Q: The target is a VPS37 C-terminal domain-containing protein from a flatworm, possibly just one domain of it. Its sequence is: MSGNQDDIDDKEQGNIQSSASVLSDISILNIAKALTENDMRVFLLLNIPLTICINNYEEMRTFNQREAAFSQKTLMYWKKLRETVKDDIKIAELEYALRQSDHKELADILVERNRMNLEITRDLLQK

The binder is an antibody Fv, and it starts as: VH: EVTLKESGPALVKPTQTLTLTCTFSGFSLSTGFFLAGWIRQPPGKALEWLANIISGDIKQYNPSLKNRLTISKDTSKNQVVLTMTNMDPVDTATYYCARISAKSFEVWGQGTMVTVSS VL: DIQMTQSPSSLSASVGDRVTITCLASEDIYKYLAWYQQKPGKAPKLLIYAADKLASGVPSRFSGSGSGTDYTLTISSLQPEDFATYYCQQTKTTPLTFGGGTKVEIK

Structure prediction before any mutation:
Amino acid sequence: MSGNQDDIDDKEQGNIQSSASVLSDISILNIAKALTENDMRVFLLLNIPLTICINNYEEMRTFNQREAAFSQKTLMYWKKLRETVKDDIKIAELEYALRQSDHKELADILVERNRMNLEITRDLLQK
Amino acid sequence: EVTLKESGPALVKPTQTLTLTCTFSGFSLSTGFFLAGWIRQPPGKALEWLANIISGDIKQYNPSLKNRLTISKDTSKNQVVLTMTNMDPVDTATYYCARISAKSFEVWGQGTMVTVSS
Amino acid sequence: DIQMTQSPSSLSASVGDRVTITCLASEDIYKYLAWYQQKPGKAPKLLIYAADKLASGVPSRFSGSGSGTDYTLTISSLQPEDFATYYCQQTKTTPLTFGGGTKVEIK
């Protein structure tokens, strides 16, 4: 038997209610780093307001920022917008958006790391 | 200095397909990031959003129109094109195109009236 | 879909009056709301975006306010050129939806 959180009431452990590791800031920033400006579809499928997507894109262009800055800011905004939503719902939304946007490998990484309760690290997303 | 102008038929018979074009002036669809949308307004009634097209050929449609809509761009003519199938008298409206920015629908065309009747 | 309920449907006011128009969303739209002015035979013109930000070239007598589900457009001192129909629109999520409109008539 693995001595993981499945055997313990979440409220009794205090830390069991922590956010899923694939939704940590580090995981989200690494996922977003794998996205480009051509991946606007991901953000629209996540129901991020169009005006926010446009604002963050225009900010990147105005200040000559890297494409990762646009994607990271926009996906972090999504996490903030959805902070009261259950993690399993957010993970399913993100998986769907990635699969529908030709990011099958990234979606597979998301699902597998979530099953293991591990963060998404940069080495998983190499070239 | 960006302006938009709608064009298309003033009269369409029921069941026919409507094709509307939105011509951009002062902005090139072949360069840079852009977003455009279509909105309609039946006589004396409220505005209804129809579709958006976003750079990278990303499209959003009003689901109430049951896949009757197709939006596309023709960069050689600097146009956004809306096609709406199976027209019905209830689709009689003024059709507007508009440019979308971080400030919502910031620039609108003048609109084109389309009447659907036998 | 997010429903936008606008009130009143019409009103009459004198030049110089303070005019208030309200817009109720069926759910929290987090200030993703725009206001448009439309004169007869003309396209809508953007007045307010993000609930309270004035669009370029719009006179300062126009202001927007609100949060959550309740939003208001205010004209602080009505002018003859403000005769028009006003629409709110939520910009949070598709389908993008408009209020039913408020016709403002000058006495």
């Amino acid at each position: 038997m693995s001595g993981n959180q499945d055997d313990i009431d979440d409220k009794e452990q205090g830390n069991i209610q922590s956010s899923a590791s694939v939704l940590s800031d580090i995981s989200i920033l690494n996922i977003a780093k794998a996205l480009t400006e051509n991946d606007m579809r991901v953000f629209l499928l996540l129901n991020i307001p169009l005006t926010i997507c446009i604002n963050n894109y225009e900010e990147m262009r105005t200040f000559n920022q890297r494409e990762a800055a646009f994607s990271q800011k926009t996906l972090m905004y999504w996490k903030k917008l959805r902070e009261t939503v259950k993690d399993d719902i957010k993970i399913a939304e993100l998986e769907y958006a990635l699969r529908q946007s030709d990011h099958k490998e990234l979606a597979d990484i998301l699902v597998e790391r979530n099953r293991m309760n591990l963060e998404i690290t940069r080495d998983l997303l190499q070239k | 200095e960006v302006t938009l102008k709608e064009s298309g038929p003033a009269l369409v018979k029921p069941t026919q397909t409507l094709t509307l074009t939105c011509t951009f002036s002062g902005f090139s669809l072949s360069t840079g990031f852009f977003l455009a949308g279509w909105i309609r307004q039946p006589p004396g009634k409220a505005l209804e959003w129809l579709a958006n097209i976003i750079s990278g050929d990303i499209k959003q449609y009003n689901p109430s129109l049951k896949n009757r809509l197709t939006i596309s761009k023709d960069t050689s003519k600097n146009q956004v094109v809306l096609t709406m199938t199976n027209m019905d008298p209830v689709d009689t409206a003024t059709y507007y195109c508009a440019r979308i920015s971080a400030k919502s629908f910031e620039v609108w065309g003048q609109g084109t009236m389309v009447t659907v009747s036998s | 879909d997010i429903q936008m309920t606008q009130s009143p449907s019409s009103l009459s006011a004198s030049v110089g009056d303070r005019v208030t128009i309200t817009c109720l969303a069926s759910e929290d739209i987090y200030k993703y709301l725009a206001w448009y002015q439309q004169k007869p035979g003309k396209a809508p013109k953007l007045l307010i975006y993000a609930a309270d930000k004035l669009a370029s070239g719009v006179p300062s007598r126009f202001s927007g306010s609100g949060s959550g589900t309740d939003y208001t457009l205010t004209i602080s001192s009505l002018q003859p050129e403000d005769f028009a129909t006003y629409y709110c629109q939520q910009t949070k999520t598709t389908p993008l939806t408009f209020g039913g409109g408020t016709k403002v008539e000058i006495k």

Where on the target does it sit?

A: On a mostly helical site. Target residues M40, L44, P49, L50, I52, I54, Y57, Y77 and L81 offer nonpolar surface, with R41, T51, N55 and E58 among them. Binder residues take H: or L: for the heavy or light chain, target residues have no prefix, and numbering is sequential along each chain. The structures and binding outcomes here are all predictions, with no experimental measurements behind them.

Q: Each mutant is compared with the parent sequence, meaning the best design so far. After H:I100->R, does predicted binding to the target go down?

A: Yes, it is predicted to go down. H:I100, in CDR-H3, rests against L50, and with arginine there the complex cannot be placed reliably. A charged group is probably a poor partner for that leucine.

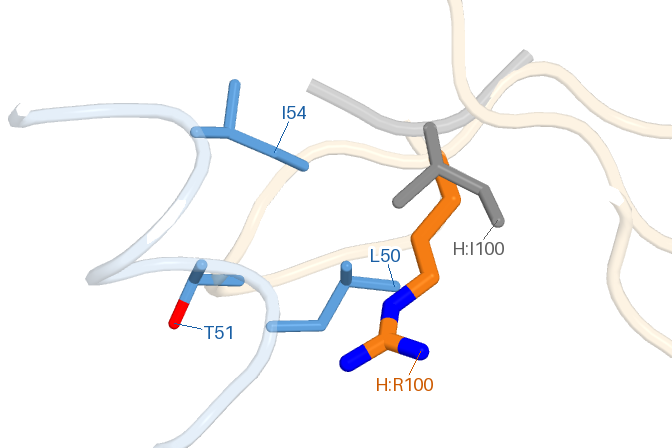
H:I100->R overlaid on the parent's pose near target L50, T51 and I54, with the old side chain gray, the new one orange and target residues blue. These views use one predicted model apiece and draw its polar contacts as dashes; the discussion ignores those that don't recur across predictions.

Q: Is H:S101->V expected to bind less well than the parent sequence?

A: Yes, much weaker binding is expected. This CDR-H3 serine only grazes T51 and I54. Valine replaces its hydroxyl and adds bulk, but the mutant has no dependable binding geometry, so the contacts do not explain so large a loss.

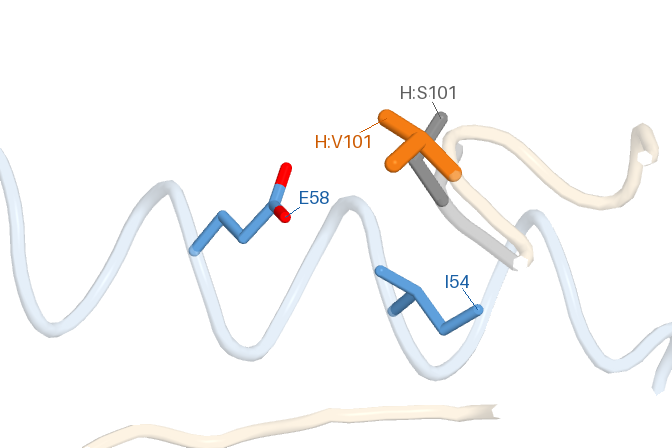
H:S101->V overlaid on the parent's pose, with target I54 and E58.

Q: True or false: H:A102->L and the parent sequence are predicted to bind about equally?

A: False; the mutant is predicted to bind far worse. H:A102, also in CDR-H3, sets its methyl group against N55. The leucine version finds no convincing position on the target, which suggests too little room for a larger side chain.

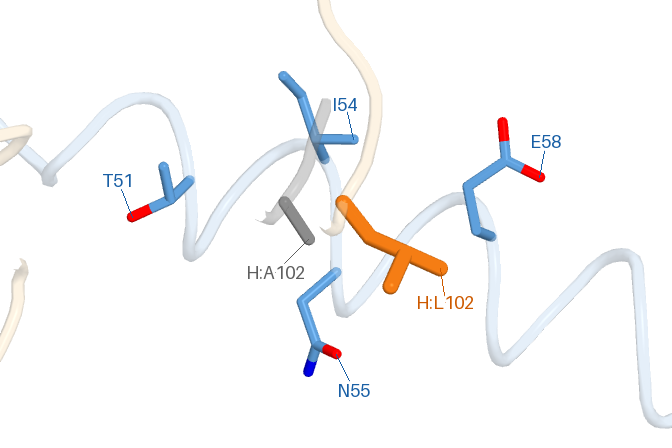
H:A102->L with target T51, I54, N55 and E58.

Q: Does computed binding drop after H:L35->A?

A: No, predicted binding rises sharply, and this becomes the parent sequence. In CDR-H1, the leucine presses against L50 and I54, whereas alanine just brushes I54. Since less contact gives a better result, the leucine may be crowding the interface and keeping its neighbors from settling.

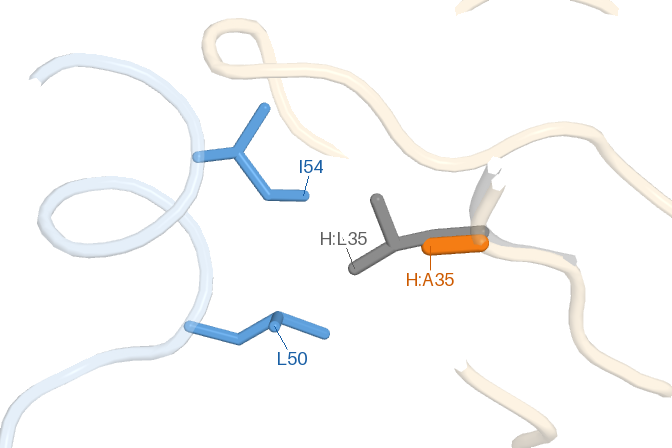
H:L35->A with target L50 and I54.

Q: Is weaker binding predicted for H:N52->Y?

A: Yes, weaker binding is predicted. The CDR-H2 asparagine hardly reaches L50. Tyrosine makes fuller contact with it, but elsewhere H:I58 loses the contact with L44 that it has in the parent sequence. The ring may gain its own fit at the expense of the rest of the loop.

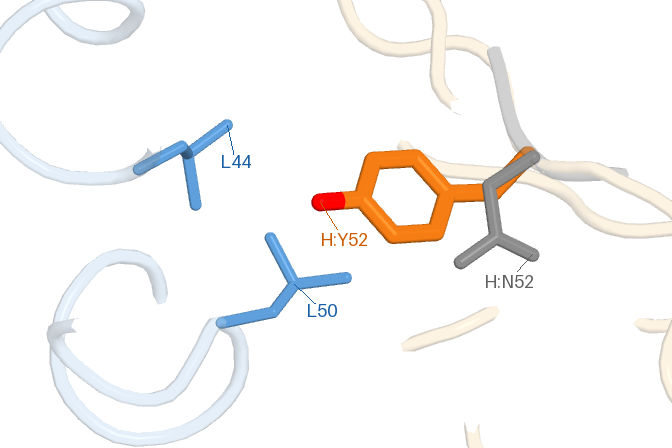
H:N52->Y with target L44 and L50.

Q: Suppose I claim that H:D57->M + H:I100->T + L:Y32->D is predicted to bind about as well as the parent sequence. True or false?

A: False; its predicted binding is far worse. In CDR-H2, the backbone hydrogen bond from H:D57 to R41 gives way to a faint touch from methionine. H:T100 still meets L50. In CDR-L1, L:Y32 lies against P49 and I52 and hydrogen-bonds to Y77, while aspartate keeps only P49. The binder also shifts, and H:I58 loses L44. A charge beside nonpolar residues may hurt, but no single swap can be blamed.

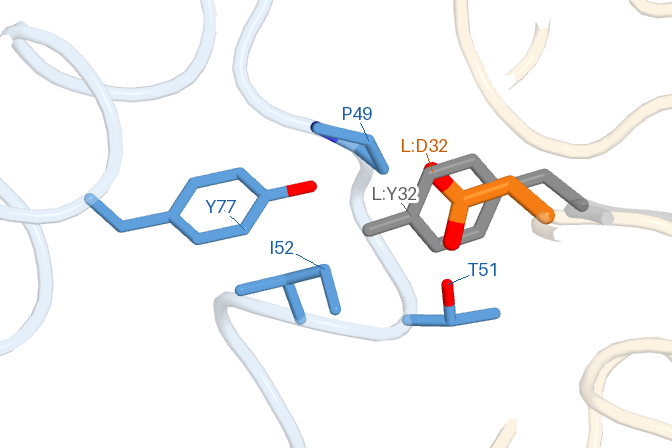
L:Y32->D with target P49, T51, I52 and Y77.

Q: With H:S101->E, does modelled binding go down?

A: Yes, the prediction is that it falls. Glutamate skims T51 and I54 just as serine does, so the contacts leave this unexplained. Repulsion from nearby E58 is one possibility, though it could not account for the valine result.

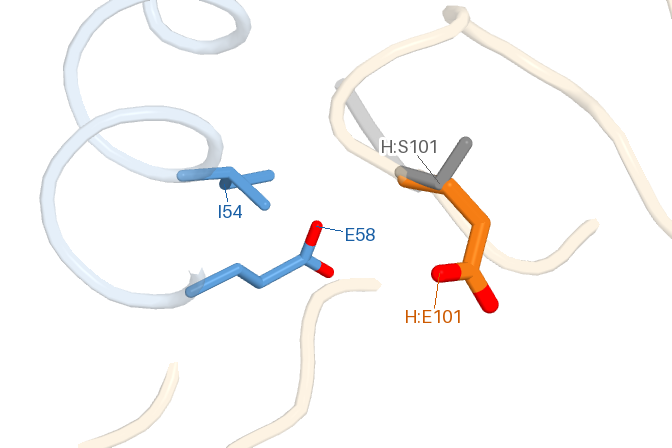
H:S101->E with target I54 and E58.

Q: Would L:K92->F be expected to bind less well than the parent sequence?

A: No, better binding is expected, and the swap is carried forward. The CDR-L3 lysine makes only glancing contact with P49, whereas phenylalanine sits against both P49 and L81. Nearby, L:Y30 gains contact with L81, and L:Y32 now leans on Y77. The ring probably suits this nonpolar patch better than a flexible, charged side chain does.

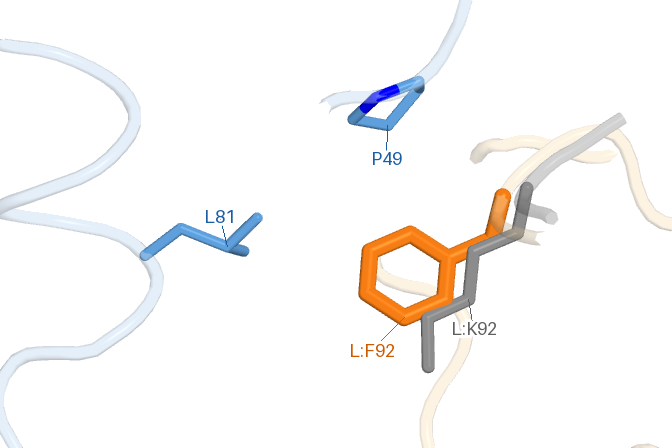
L:K92->F with target P49 and L81.

Q: True or false: H:N52->V + H:I100->Y + L:Y32->F is expected to bind about as well as the new parent sequence?

A: False; it is predicted to bind far worse. H:V52 makes firmer contact with L50, and H:Y100 keeps L50 while adding I54 and a hydrogen bond to T51. However, L:F32 meets T51 and I52, giving up the tyrosine's contacts with P49 and Y77, and H:I54 loses L44. Extra bulk near L50 may disturb the wider fit, but the effects of these swaps cannot be separated.

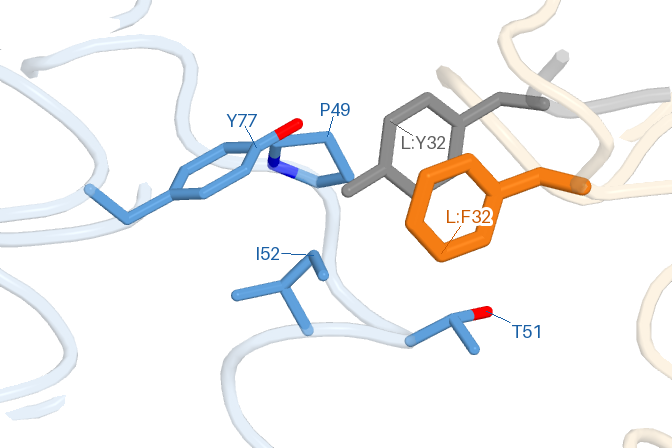
L:Y32->F with target P49, T51, I52 and Y77.

Q: Does computed binding fall after L:Y32->M?

A: No, predicted binding stays about level, and the parent sequence is unchanged. Methionine keeps P49 and I52 but loses Y77, hydrogen bond included. That suggests this position mainly needs to cover the two nonpolar residues, and can do without the hydrogen bond.

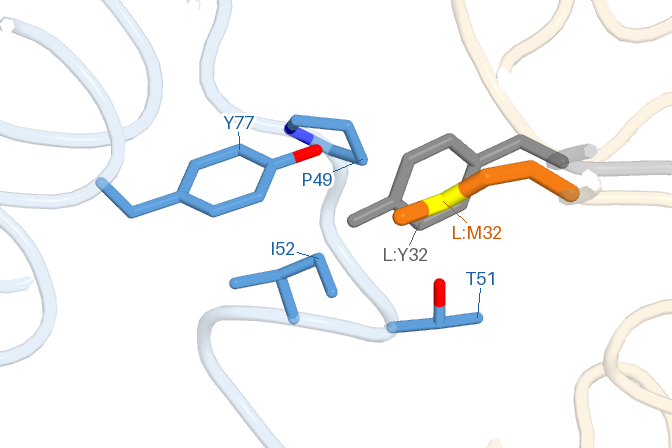
L:Y32->M with target P49, T51, I52 and Y77.

Q: Is weaker binding predicted for H:S101->T + L:Y30->L + L:Y32->L?

A: No, better binding is predicted, and all three swaps enter the parent sequence. H:T101 touches T51 and I54 as lightly as serine does. L:L30 only brushes Y77 and L81, where tyrosine rests on L81, and L:L32 holds P49 and I52 while losing Y77. These contacts do not explain the gain, and no one swap can take the credit. Threonine is shaped much like valine but retains serine's hydroxyl, which may be why it is tolerated here.

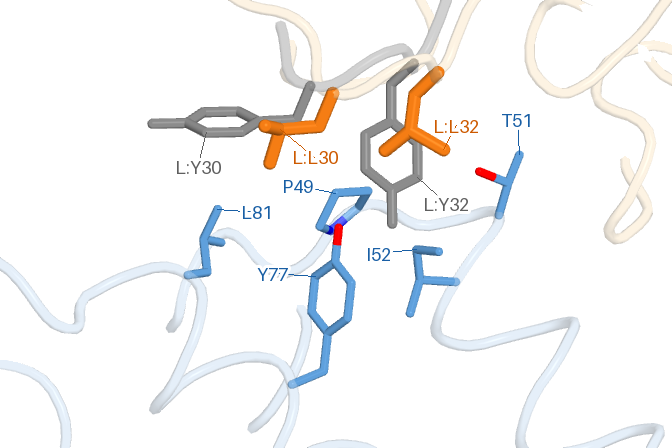
L:Y32->L and L:Y30->L with target P49, T51, I52, Y77 and L81.

Q: My claim is that L:K31->N and the parent sequence are expected to bind about equally. Is that true?

A: True, they are predicted to be about equal, and the lysine stays. Neither side chain at this CDR-L1 position has a lasting contact with the target, which is probably why removing the charge matters little.

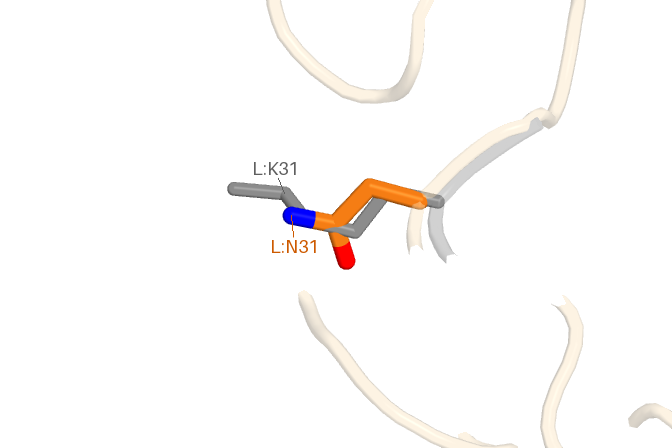
L:K31->N, with no target residue close enough to be drawn.

Q: After H:I54->W + H:T101->L + L:T91->R, does modelled binding go down?

A: Yes, predicted binding drops steeply. In the parent sequence, H:I54 of CDR-H2 nestles against L44 and L50, H:T101 grazes T51 and I54, and L:T91 of CDR-L3 grazes P49 and T51. The mutant has no trustworthy placement from which to read new contacts. Every swap adds bulk and one adds charge, so crowding is plausible, though its source is unclear.

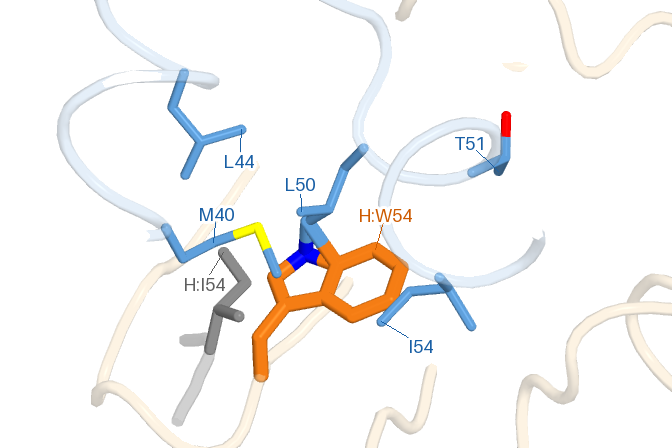
H:I54->W with target M40, L44, L50, T51 and I54.

Q: Would L:L30->H be expected to bind less well than the parent sequence?

A: No, comparable binding is expected, so the leucine remains. Histidine sits more firmly on L81, where leucine lightly touches both Y77 and L81. Closer contact with L81 from this position seems to bring little net benefit.

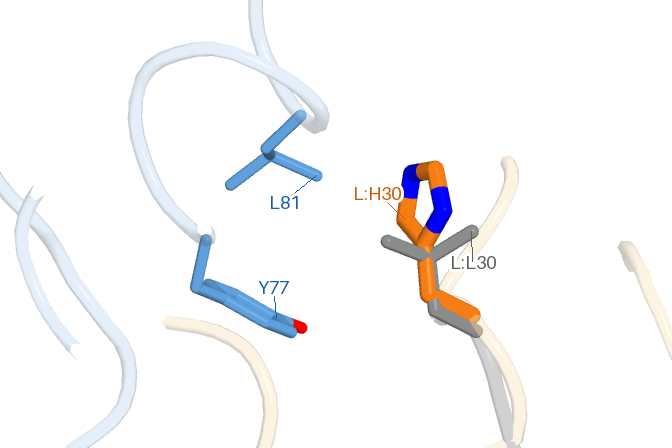
L:L30->H with target Y77 and L81.

Q: Which design comes out best overall?

A: The one carrying H:L35->A + H:S101->T + L:Y30->L + L:Y32->L + L:K92->F. It is predicted to bind far better than the start, and its interface is modelled with confidence. Its sequence is: VH: EVTLKESGPALVKPTQTLTLTCTFSGFSLSTGFFAAGWIRQPPGKALEWLANIISGDIKQYNPSLKNRLTISKDTSKNQVVLTMTNMDPVDTATYYCARITAKSFEVWGQGTMVTVSS VL: DIQMTQSPSSLSASVGDRVTITCLASEDILKLLAWYQQKPGKAPKLLIYAADKLASGVPSRFSGSGSGTDYTLTISSLQPEDFATYYCQQTFTTPLTFGGGTKVEIK

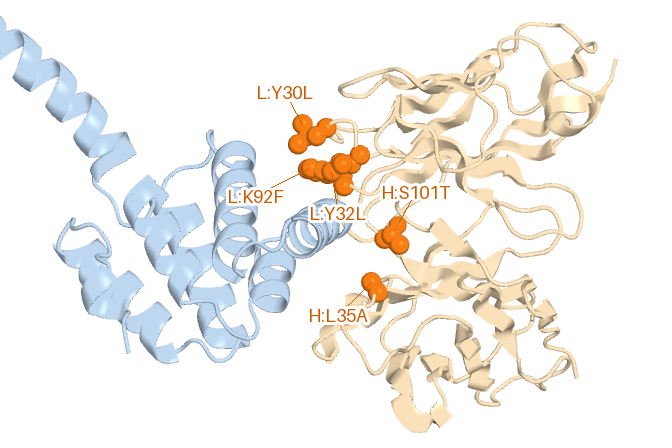
The whole final complex, with the target pale blue, the binder pale orange and the side chains that differ from the start as orange spheres.

Q: So what does this target want from a binder?

A: The predictions favor nonpolar side chains sized to fit. On the heavy chain, H:F33 covers M40, I54 and Y57, H:I54 covers L44 and L50, H:I58 lies along M40, R41 and L44, and H:I100 meets L50. The backbones of H:G56 and H:D57 hydrogen-bond to R41. On the light chain, the predictions favor phenylalanine at L:92 against P49 and L81, and a side chain such as leucine, methionine or tyrosine at L:32 over P49 and I52. L:30 and L:31 appear more forgiving.

Near target I54, small residues are favored: alanine at H:35 and H:102, and serine or threonine at H:101. The things to avoid are leucine at H:35 or H:102, tyrosine at H:52, arginine at H:100, and valine or glutamate at H:101. More broadly, the predictions disfavor added bulk that wins one local contact while costing others across the site.